# Tuning a nanobody against a Spiroplasma DUF3781 protein

The surface this nanobody covers is built around a helix near the target's C-terminus, where a tyrosine, leucines and a glutamate sit alongside neighbouring strands and loops. The target is a DUF3781 domain-containing protein from an unclassified Spiroplasma.

Target, possibly one domain of the protein: MSFYQKNEYNLSTHSYYRIKQRLNLNVSDLELRGKVNEIISRSTYSWETKKDLYIQSNINEIYFVIDKASKLIVTATKISYSKQLEILENEK

Starting nanobody: QVQLVESGGGLVQVGGSLRLSCVVSGSVSNLNNMGWYRQAPGKRREMVADINNNGQTLYAGSVKGRFTISRDNAKKTSYLQMNNVKPEDTGVYYCRLISGSVYWGQGTQVTVSS

Predicted starting complex, target first:
């Protein structure tokens, strides 16, 4: 289990609806934080930039994007291998 | 400081094989993506192959099925096995490491002769 999988993350206000929709999670808002952190605890892959942490959900090739300073999940989005390379190679 | 040193370049006949190596030196404990790029005279540098820490690989269409990228994390090394080489594979091959920052090697020349 990686260091990042042992943390418990909060969701930003804007991320609740995106996470539920993109991961097709049928849970209440009260349950969502717990469900997301359960998924993160079972993740098999992550990578990072200086500012953000990307944790694979293993659901529909979607990654949780986490602001490292605040430990907030700011979105969940599909990231292809080629998009990952674009992000990593273009970081300033 | 982090340094990347390519080796294994040289002259190879059309249809032949060549193995490139890239050794990472310096204080690097978090190797992430390791890749190979190439640049032919008068062309832009292009991605050839990449391998991540999850064992996934990505290849340019022009080399898929002929080239294989691999890595040995204990040796901090990536490899590019080039099989069935073609004249269009001629160029300078650069290794690239992503580990917090993007690091590039100096390049090794590969020349495919008929």
């Amino acid at each position: 289990m990686s260091f990042y999988q042992k943390n418990e993350y909060n969701l930003s206000t804007h991320s609740y609806y995106r996470i539920k929709q993109r991961l097709n999670l049928n849970v209440s808002d009260l349950e969502l934080r717990g469900k997301v952190n359960e998924i993160i605890s079972r993740s098999t892959y992550s990578w990072e930039t200086k500012k953000d942490l990307y944790i694979q959900s293993n659901i529909n090739e979607i990654y949780f994007v986490i602001d490292k300073a605040s430990k907030l999940i700011v979105t969940a989005t599909k990231i292809s291998y080629s998009k990952q390379l674009e992000i990593l190679e273009n970081e300033k | 400081q982090v340094q990347l040193v390519e080796s294994g370049g040289g002259l190879v006949q059309v249809g032949g094989s060549l193995r490139l190596s890239c050794v990472v030196s310096g204080s690097v404990s978090n190797l992430n993506n390791m890749g190979w790029y190439r640049q032919a005279p008068g062309k832009r540098r292009e991605m050839v192959a990449d391998i991540n820490n999850n064992g996934q690989t990505l290849y340019a269409g022009s080399v898929k099925g002929r080239f294989t990228i691999s890595r040995d994390n204990a040796k901090k090394t990536s490899y590019l096995q080039m099989n069935n080489v073609k004249p269009e594979d001629t160029g300078v091959y650069y290794c690239r490491l992503i580990s917090g920052s993007v690091y590039w090697g100096q390049g090794t020349q590969v020349t495919v002769s008929s």

Every structure and change in binding here is computed, not measured. Numbering runs sequentially along each chain rather than following an antibody scheme, and residues belong to the binder unless marked as the target's.

## S29->W and N54->G

S29 in CDR1 has no steady contact, while N54 in CDR2 rests against target Y45. What's the verdict on this pair?

Result: Favorable, with stronger predicted binding. Both mutations are kept.

W29 lies across target E48, T49 and K50, and G54 only grazes target Y45. N32 reaches target L88, and N52 and N53 gain hydrogen bonds to target Q84 and Y45, while Y37 loses one to target E89. The broad indole plausibly adds buried surface, though glycine may contribute too.

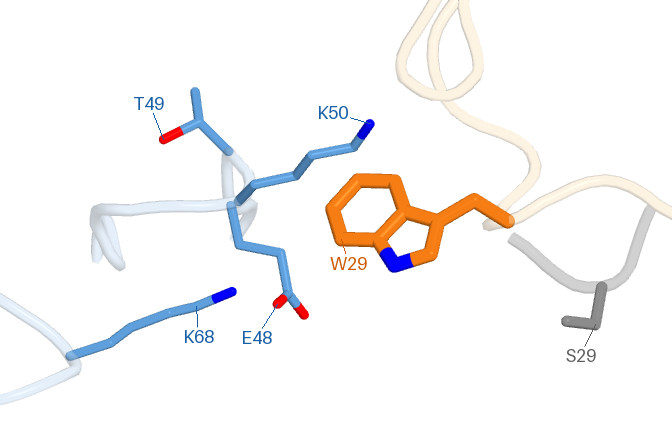
S29->W overlaid near target E48, T49 and K50, with the old side chain gray, the new one orange and target residues blue. The close-ups each come from a single predicted structure, whose polar contacts are dashed; the text follows the consensus of the predictions, so the two can differ.

## W29->R and T57->I

W29 covers target E48, T49 and K50, and T57 in CDR2 skims target Y81. Do these mutations make the binder stick better?

Result: No, predicted binding is worse.

R29 finds no steady partner, and I57 remains peripheral. N32 leaves target L88, and N53 loses its hydrogen bond. Arginine's charge apparently cannot replace a flat ring, even near a glutamate.

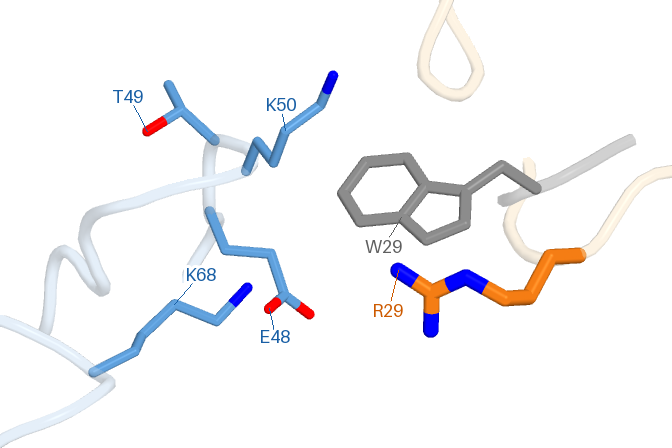
W29->R near target E48, T49 and K50.

## W29->F and L58->F

W29 sits on target residues 48–50, and L58 in CDR2 leans on target Y81. Would two phenylalanines compromise the hold?

Result: Yes, the predicted hold is far weaker.

No reliable bound arrangement emerges. F29 may cover too little surface, or F58 may crowd the tyrosine.

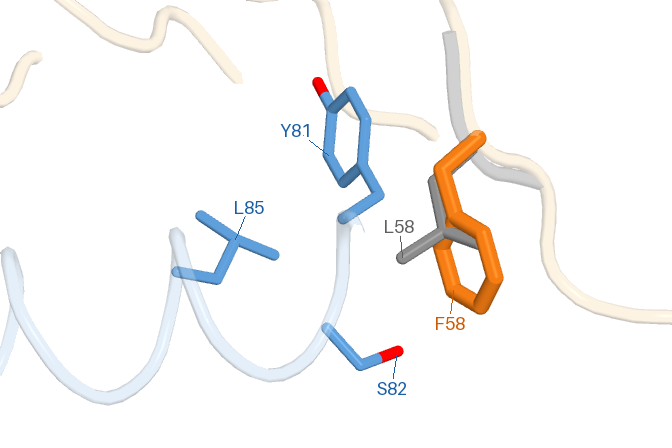
L58->F overlaid near target Y81, S82 and L85.

## N32->Y and D50->I

N32 in CDR1 touches target L88. D50 in CDR2 hydrogen-bonds to target Y81 and contacts target L85. How does this design compare with the best design so far?

Result: It is predicted to bind far worse.

Its placement is uncertain. Isoleucine cannot make side-chain hydrogen bonds, and tyrosine adds considerable bulk, so either could be responsible.

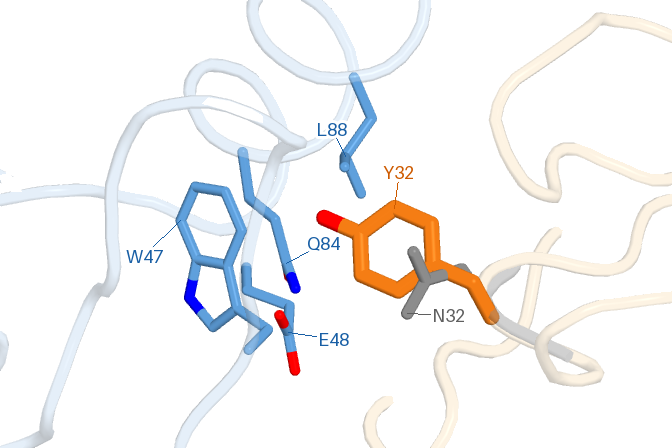
N32->Y overlaid near target W47, E48, Q84 and L88.

## N30->Y and G54->F

N30 in CDR1 brushes target E48, and G54 brushes target Y45. What's the verdict on adding two rings?

Result: Unfavorable, with much weaker predicted binding.

Y30 meets target E48 and F54 meets target F3 and Y45, but W29 loses its packing. The new contacts seem to come at the expense of a more valuable one.

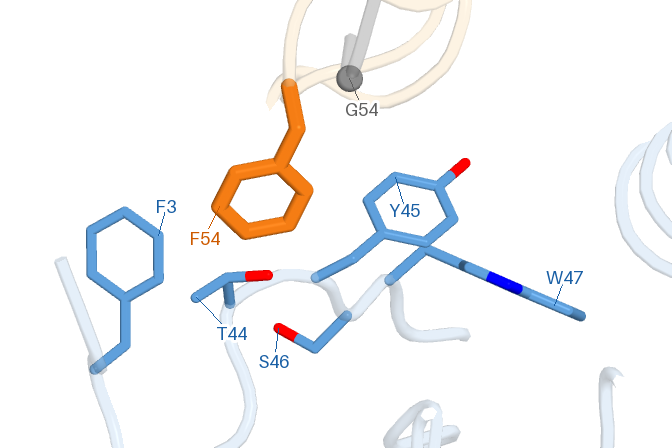
G54->F near target F3, Y45 and W47.

## W29->H and N30->D

W29 spans target residues 48–50, with N30 at the fringe of target E48. Does this pair improve binding?

Result: No, it lowers predicted binding.

Neither new residue holds a contact, and N32 slips off target L88. Histidine may be too small, and aspartate may be repelled by the glutamate.

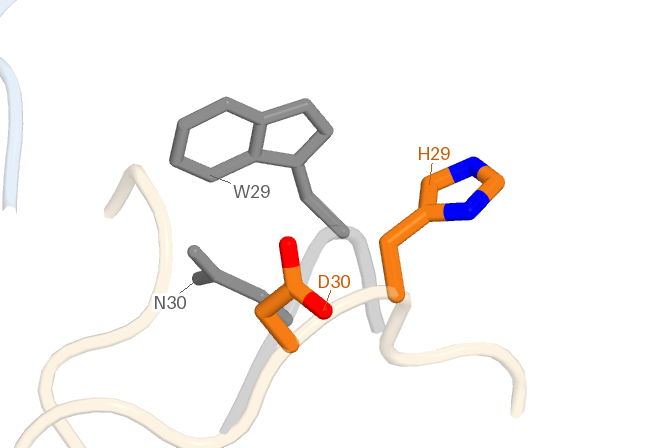
W29->H and N30->D overlaid, with no target residue near enough to draw.

## R96->K

R96 in CDR3 forms a salt bridge with target E89. Would lysine loosen the hold?

Result: Unlikely; the hold is predicted to tighten. K96 joins the best design so far.

The salt bridge survives, and I98 now also reaches target E89. Lysine's slimmer tip may let its neighbour settle closer.

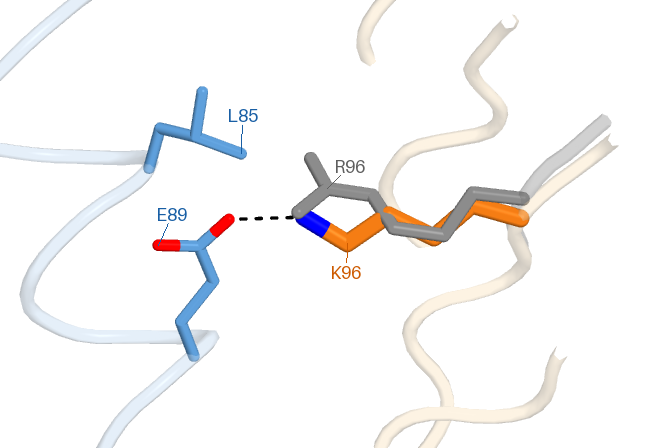
R96->K near target L85 and E89.

## I51->E

I51 in CDR2 hydrogen-bonds to target Y81 through its backbone. How does glutamate compare?

Result: It is predicted to bind worse.

The backbone bond persists and Y37 regains its bond to target E89, but contacts from W29 to target K50, N32 to target L88 and N53 to target Y45 weaken or vanish. Isoleucine probably supports the loop from within the nanobody.

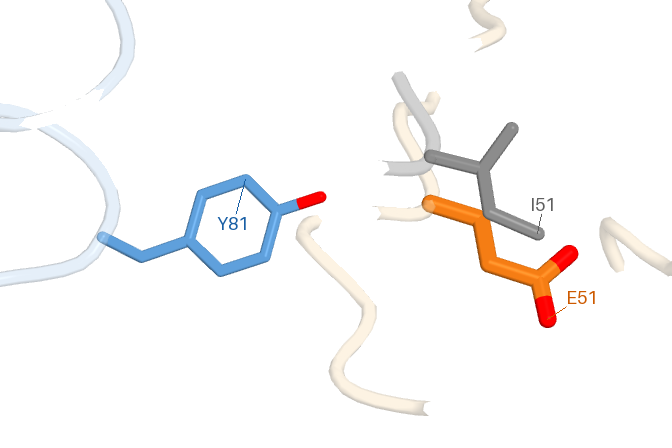
I51->E near target Y81.

## I51->G and G100->V

I51 offers its backbone to target Y81, while G100 in CDR3 skims target K50 and E91. What's the verdict here?

Result: Unfavorable, with a large predicted loss.

G51 keeps the bond and V100 meets target K50. Hydrogen bonds form elsewhere, but W29 leaves target T49 and K50, and N32 leaves target L88. Valine may displace the tryptophan, or glycine may slacken CDR2.

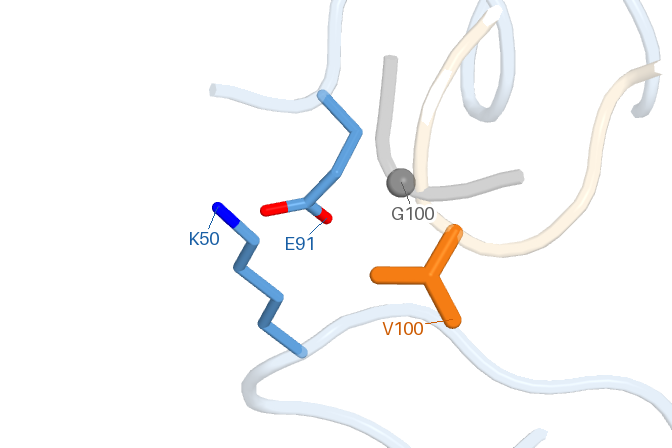
G100->V near target K50 and E91.

## N30->H and L58->M

N30 only grazes target E48, and L58 rests on target Y81. Do these mutations help the binder stick?

Result: Yes, predicted binding improves. Both are carried forward.

H30 packs against target E48, and M58 keeps the tyrosine contact. A compact polar ring may suit the glutamate, and flexible methionine may mould to the tyrosine, but their contributions cannot be separated.

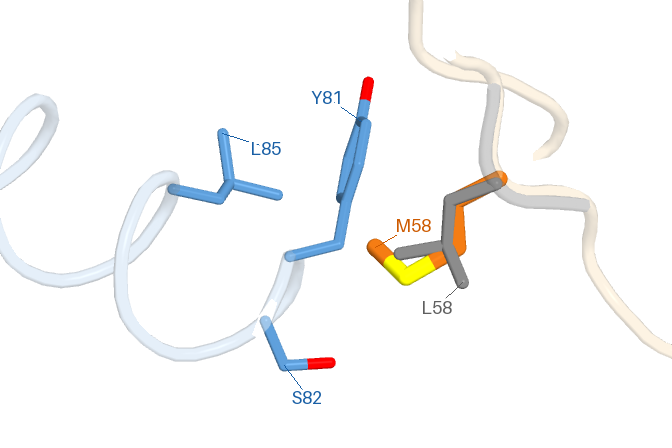
L58->M near target Y81, S82 and L85.

## D50->M and I98->M

D50 engages target Y81 and L85, and I98 in CDR3 touches target L88 and E89. Would two methionines compromise the hold?

Result: Yes, severely, according to the prediction.

The binder finds no dependable position. Losing aspartate's hydrogen bonding is a plausible cause, as is losing isoleucine's branched shape.

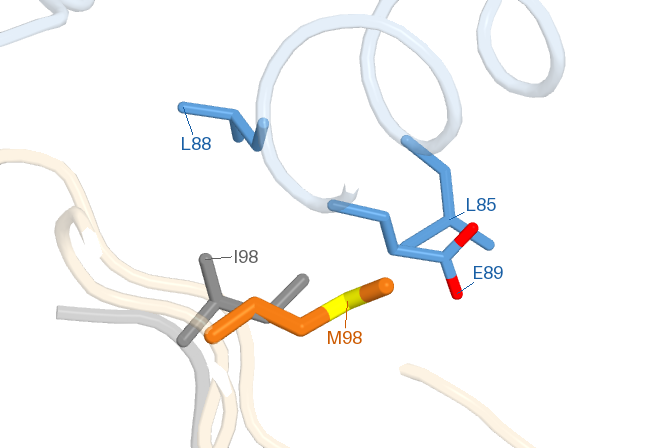
I98->M overlaid near target L85, L88 and E89.

## N32->D and V102->N

N32 now hydrogen-bonds to the backbone of target E48 as well as touching target L88. V102 in CDR3 rests on target E89. How does this design compare?

Result: Its predicted binding is weaker.

N102 bonds to the backbone of target E89, but D32 keeps only the leucine contact, perhaps because aspartate cannot donate a hydrogen bond. W29 and K96 lose packing on target E48 and E89 respectively, and N52 loses a bond to target Y45.

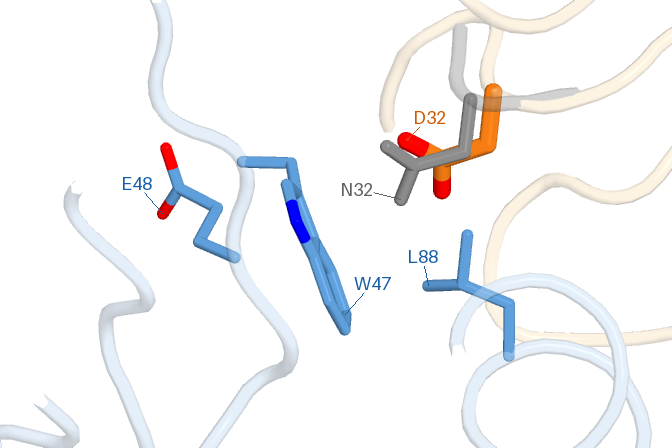
N32->D near target W47, E48 and L88.

## N32->L and N53->H

N32 links target E48 and L88, and N53 in CDR2 hydrogen-bonds to target Y45. What's the verdict on replacing both?

Result: Unfavorable, with far weaker predicted binding.

H53 touches target Y45 and W47 and bonds to the backbone of target S46, while L32 hardly reaches its partners. The gains apparently cannot offset both asparagines' lost hydrogen bonds.

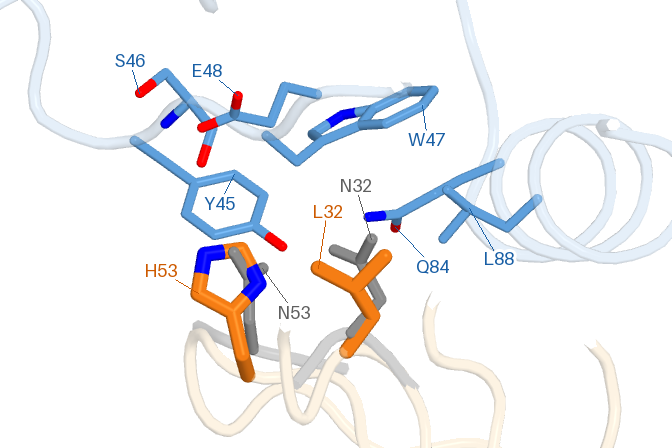
N32->L and N53->H near target Y45, S46, W47, E48 and L88.

## W29->Y

W29 lies over target E48, T49 and K50. Does tyrosine stick better?

Result: No, predicted binding falls sharply.

Y29 makes no lasting contact. This lone mutation suggests that the patch needs tryptophan's larger double ring, and that being aromatic is not enough.

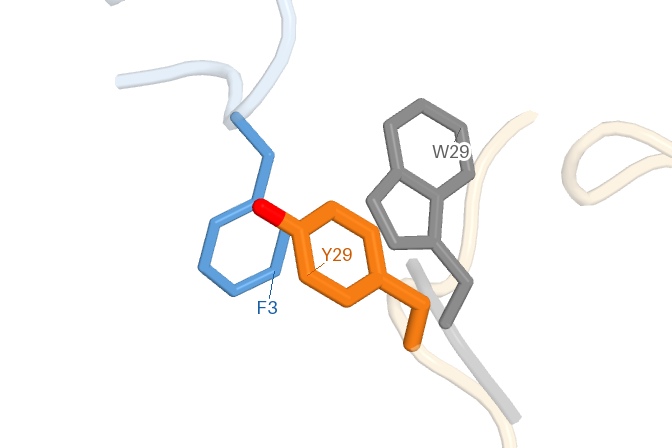
W29->Y overlaid, with target F3 drawn.

## H30->E

H30 sits against target E48. Would glutamate compromise the hold?

Result: Yes, a large loss is predicted.

No convincing complex forms. Repulsion between the two glutamates is the likely reason, consistent with the earlier design carrying D30.

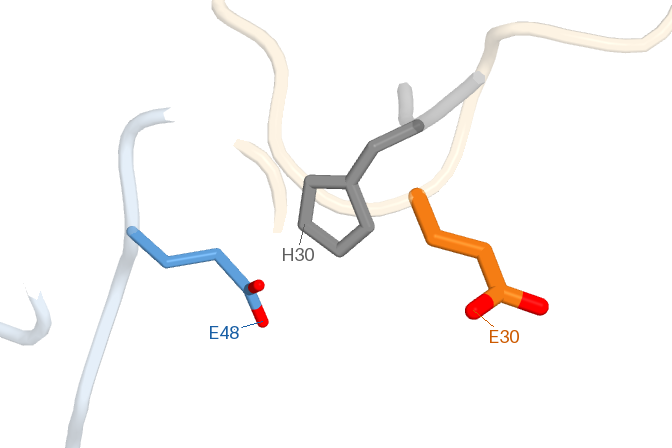
H30->E overlaid near target E48.

## W29->Y and G100->A

W29 and G100 both approach target K50, the glycine only faintly. How does this pair compare with the best design so far?

Result: It is predicted to bind much worse.

The binder cannot be placed reliably. Y29 was already costly alone, and alanine does not rescue it.

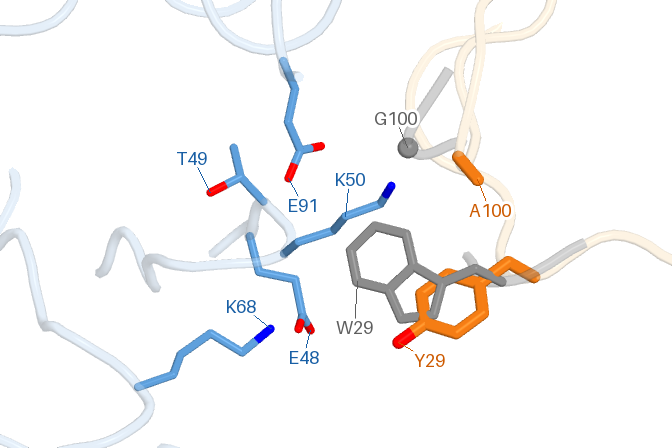
W29->Y and G100->A near target E48, T49, K50 and E91.

## D50->E and V102->I

D50 bonds to target Y81, and V102 touches target E89. What's the verdict on adding one carbon to each?

Result: Unfavorable, with much weaker predicted binding.

The docking becomes uncertain. Glutamate keeps the charge, so reach may matter at position 50, although I102 could also be responsible.

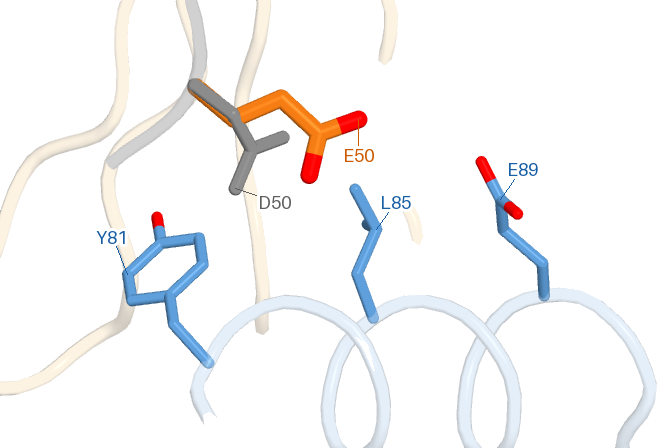
D50->E overlaid near target Y81, L85 and E89.

## G100->H

G100 makes glancing contact with target K50 and E91. Does histidine improve the grip?

Result: No, the predicted grip is far weaker.

H100 gets no closer, while H30 and N32 lose their contacts with target E48. Glycine may permit a loop shape that larger residues disturb.

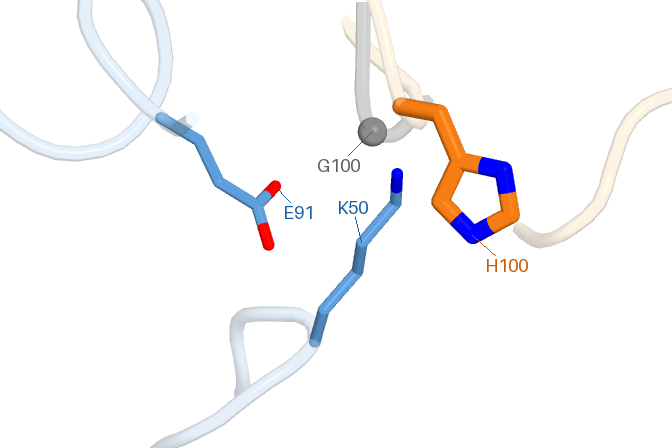
G100->H near target K50 and E91.

## N33->H

N33 in CDR1 rests on target L85. Would histidine compromise the hold?

Result: Yes, the predicted hold weakens.

H33 reaches target Y81, Q84 and L85, but N32 loses its bond to the backbone of target E48. The ring may nudge CDR1 out of position.

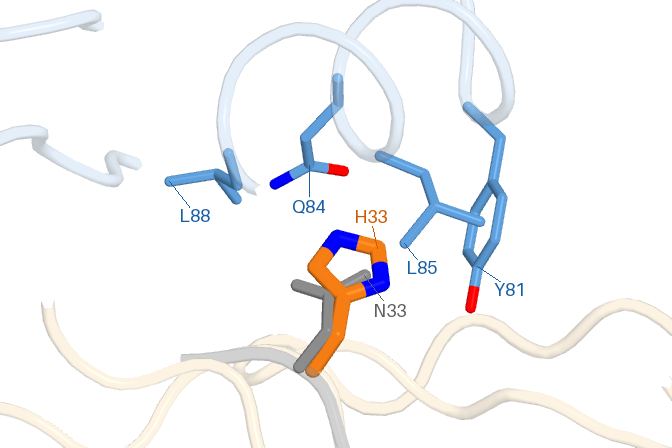
N33->H near target Y81, Q84 and L85.

## What this target wants

The best design overall carries S29->W, N30->H, N54->G, L58->M and R96->K. It has a confidently modelled interface and is predicted to bind far better than the starting nanobody.

Final nanobody: QVQLVESGGGLVQVGGSLRLSCVVSGSVWHLNNMGWYRQAPGKRREMVADINNGGQTMYAGSVKGRFTISRDNAKKTSYLQMNNVKPEDTGVYYCKLISGSVYWGQGTQVTVSS

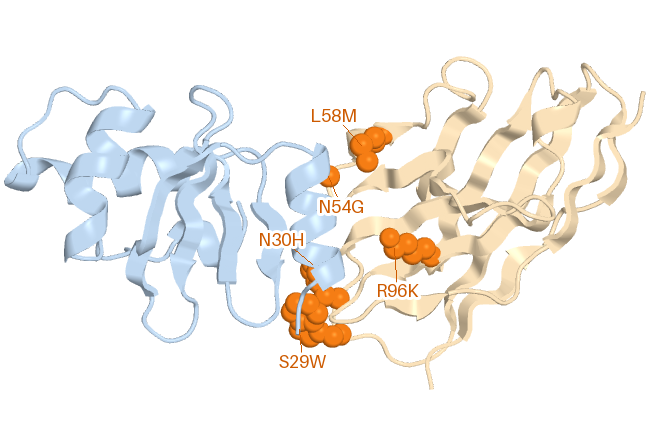
The final complex, with the target pale blue, the binder pale orange and the mutated side chains as orange spheres.

On target residues 48–50, the predictions favor tryptophan at 29, histidine at 30 and a hydrogen-bonding asparagine at 32. Around target Y81 and Y45, they favor short polar side chains at 50, 52 and 53, supported by I51 and flanked by Q56 and M58, though only I51 was tested alone. Further along the target helix, small N33 meets target L85, I98 and V102 supply hydrophobic packing, and lysine at 96 pairs with target E89.

The predictions disfavor replacing W29, putting an acid at 30 or 51, and enlarging N33 or G100. Extra contacts tend not to help when they cost CDR1 its existing hold on the target.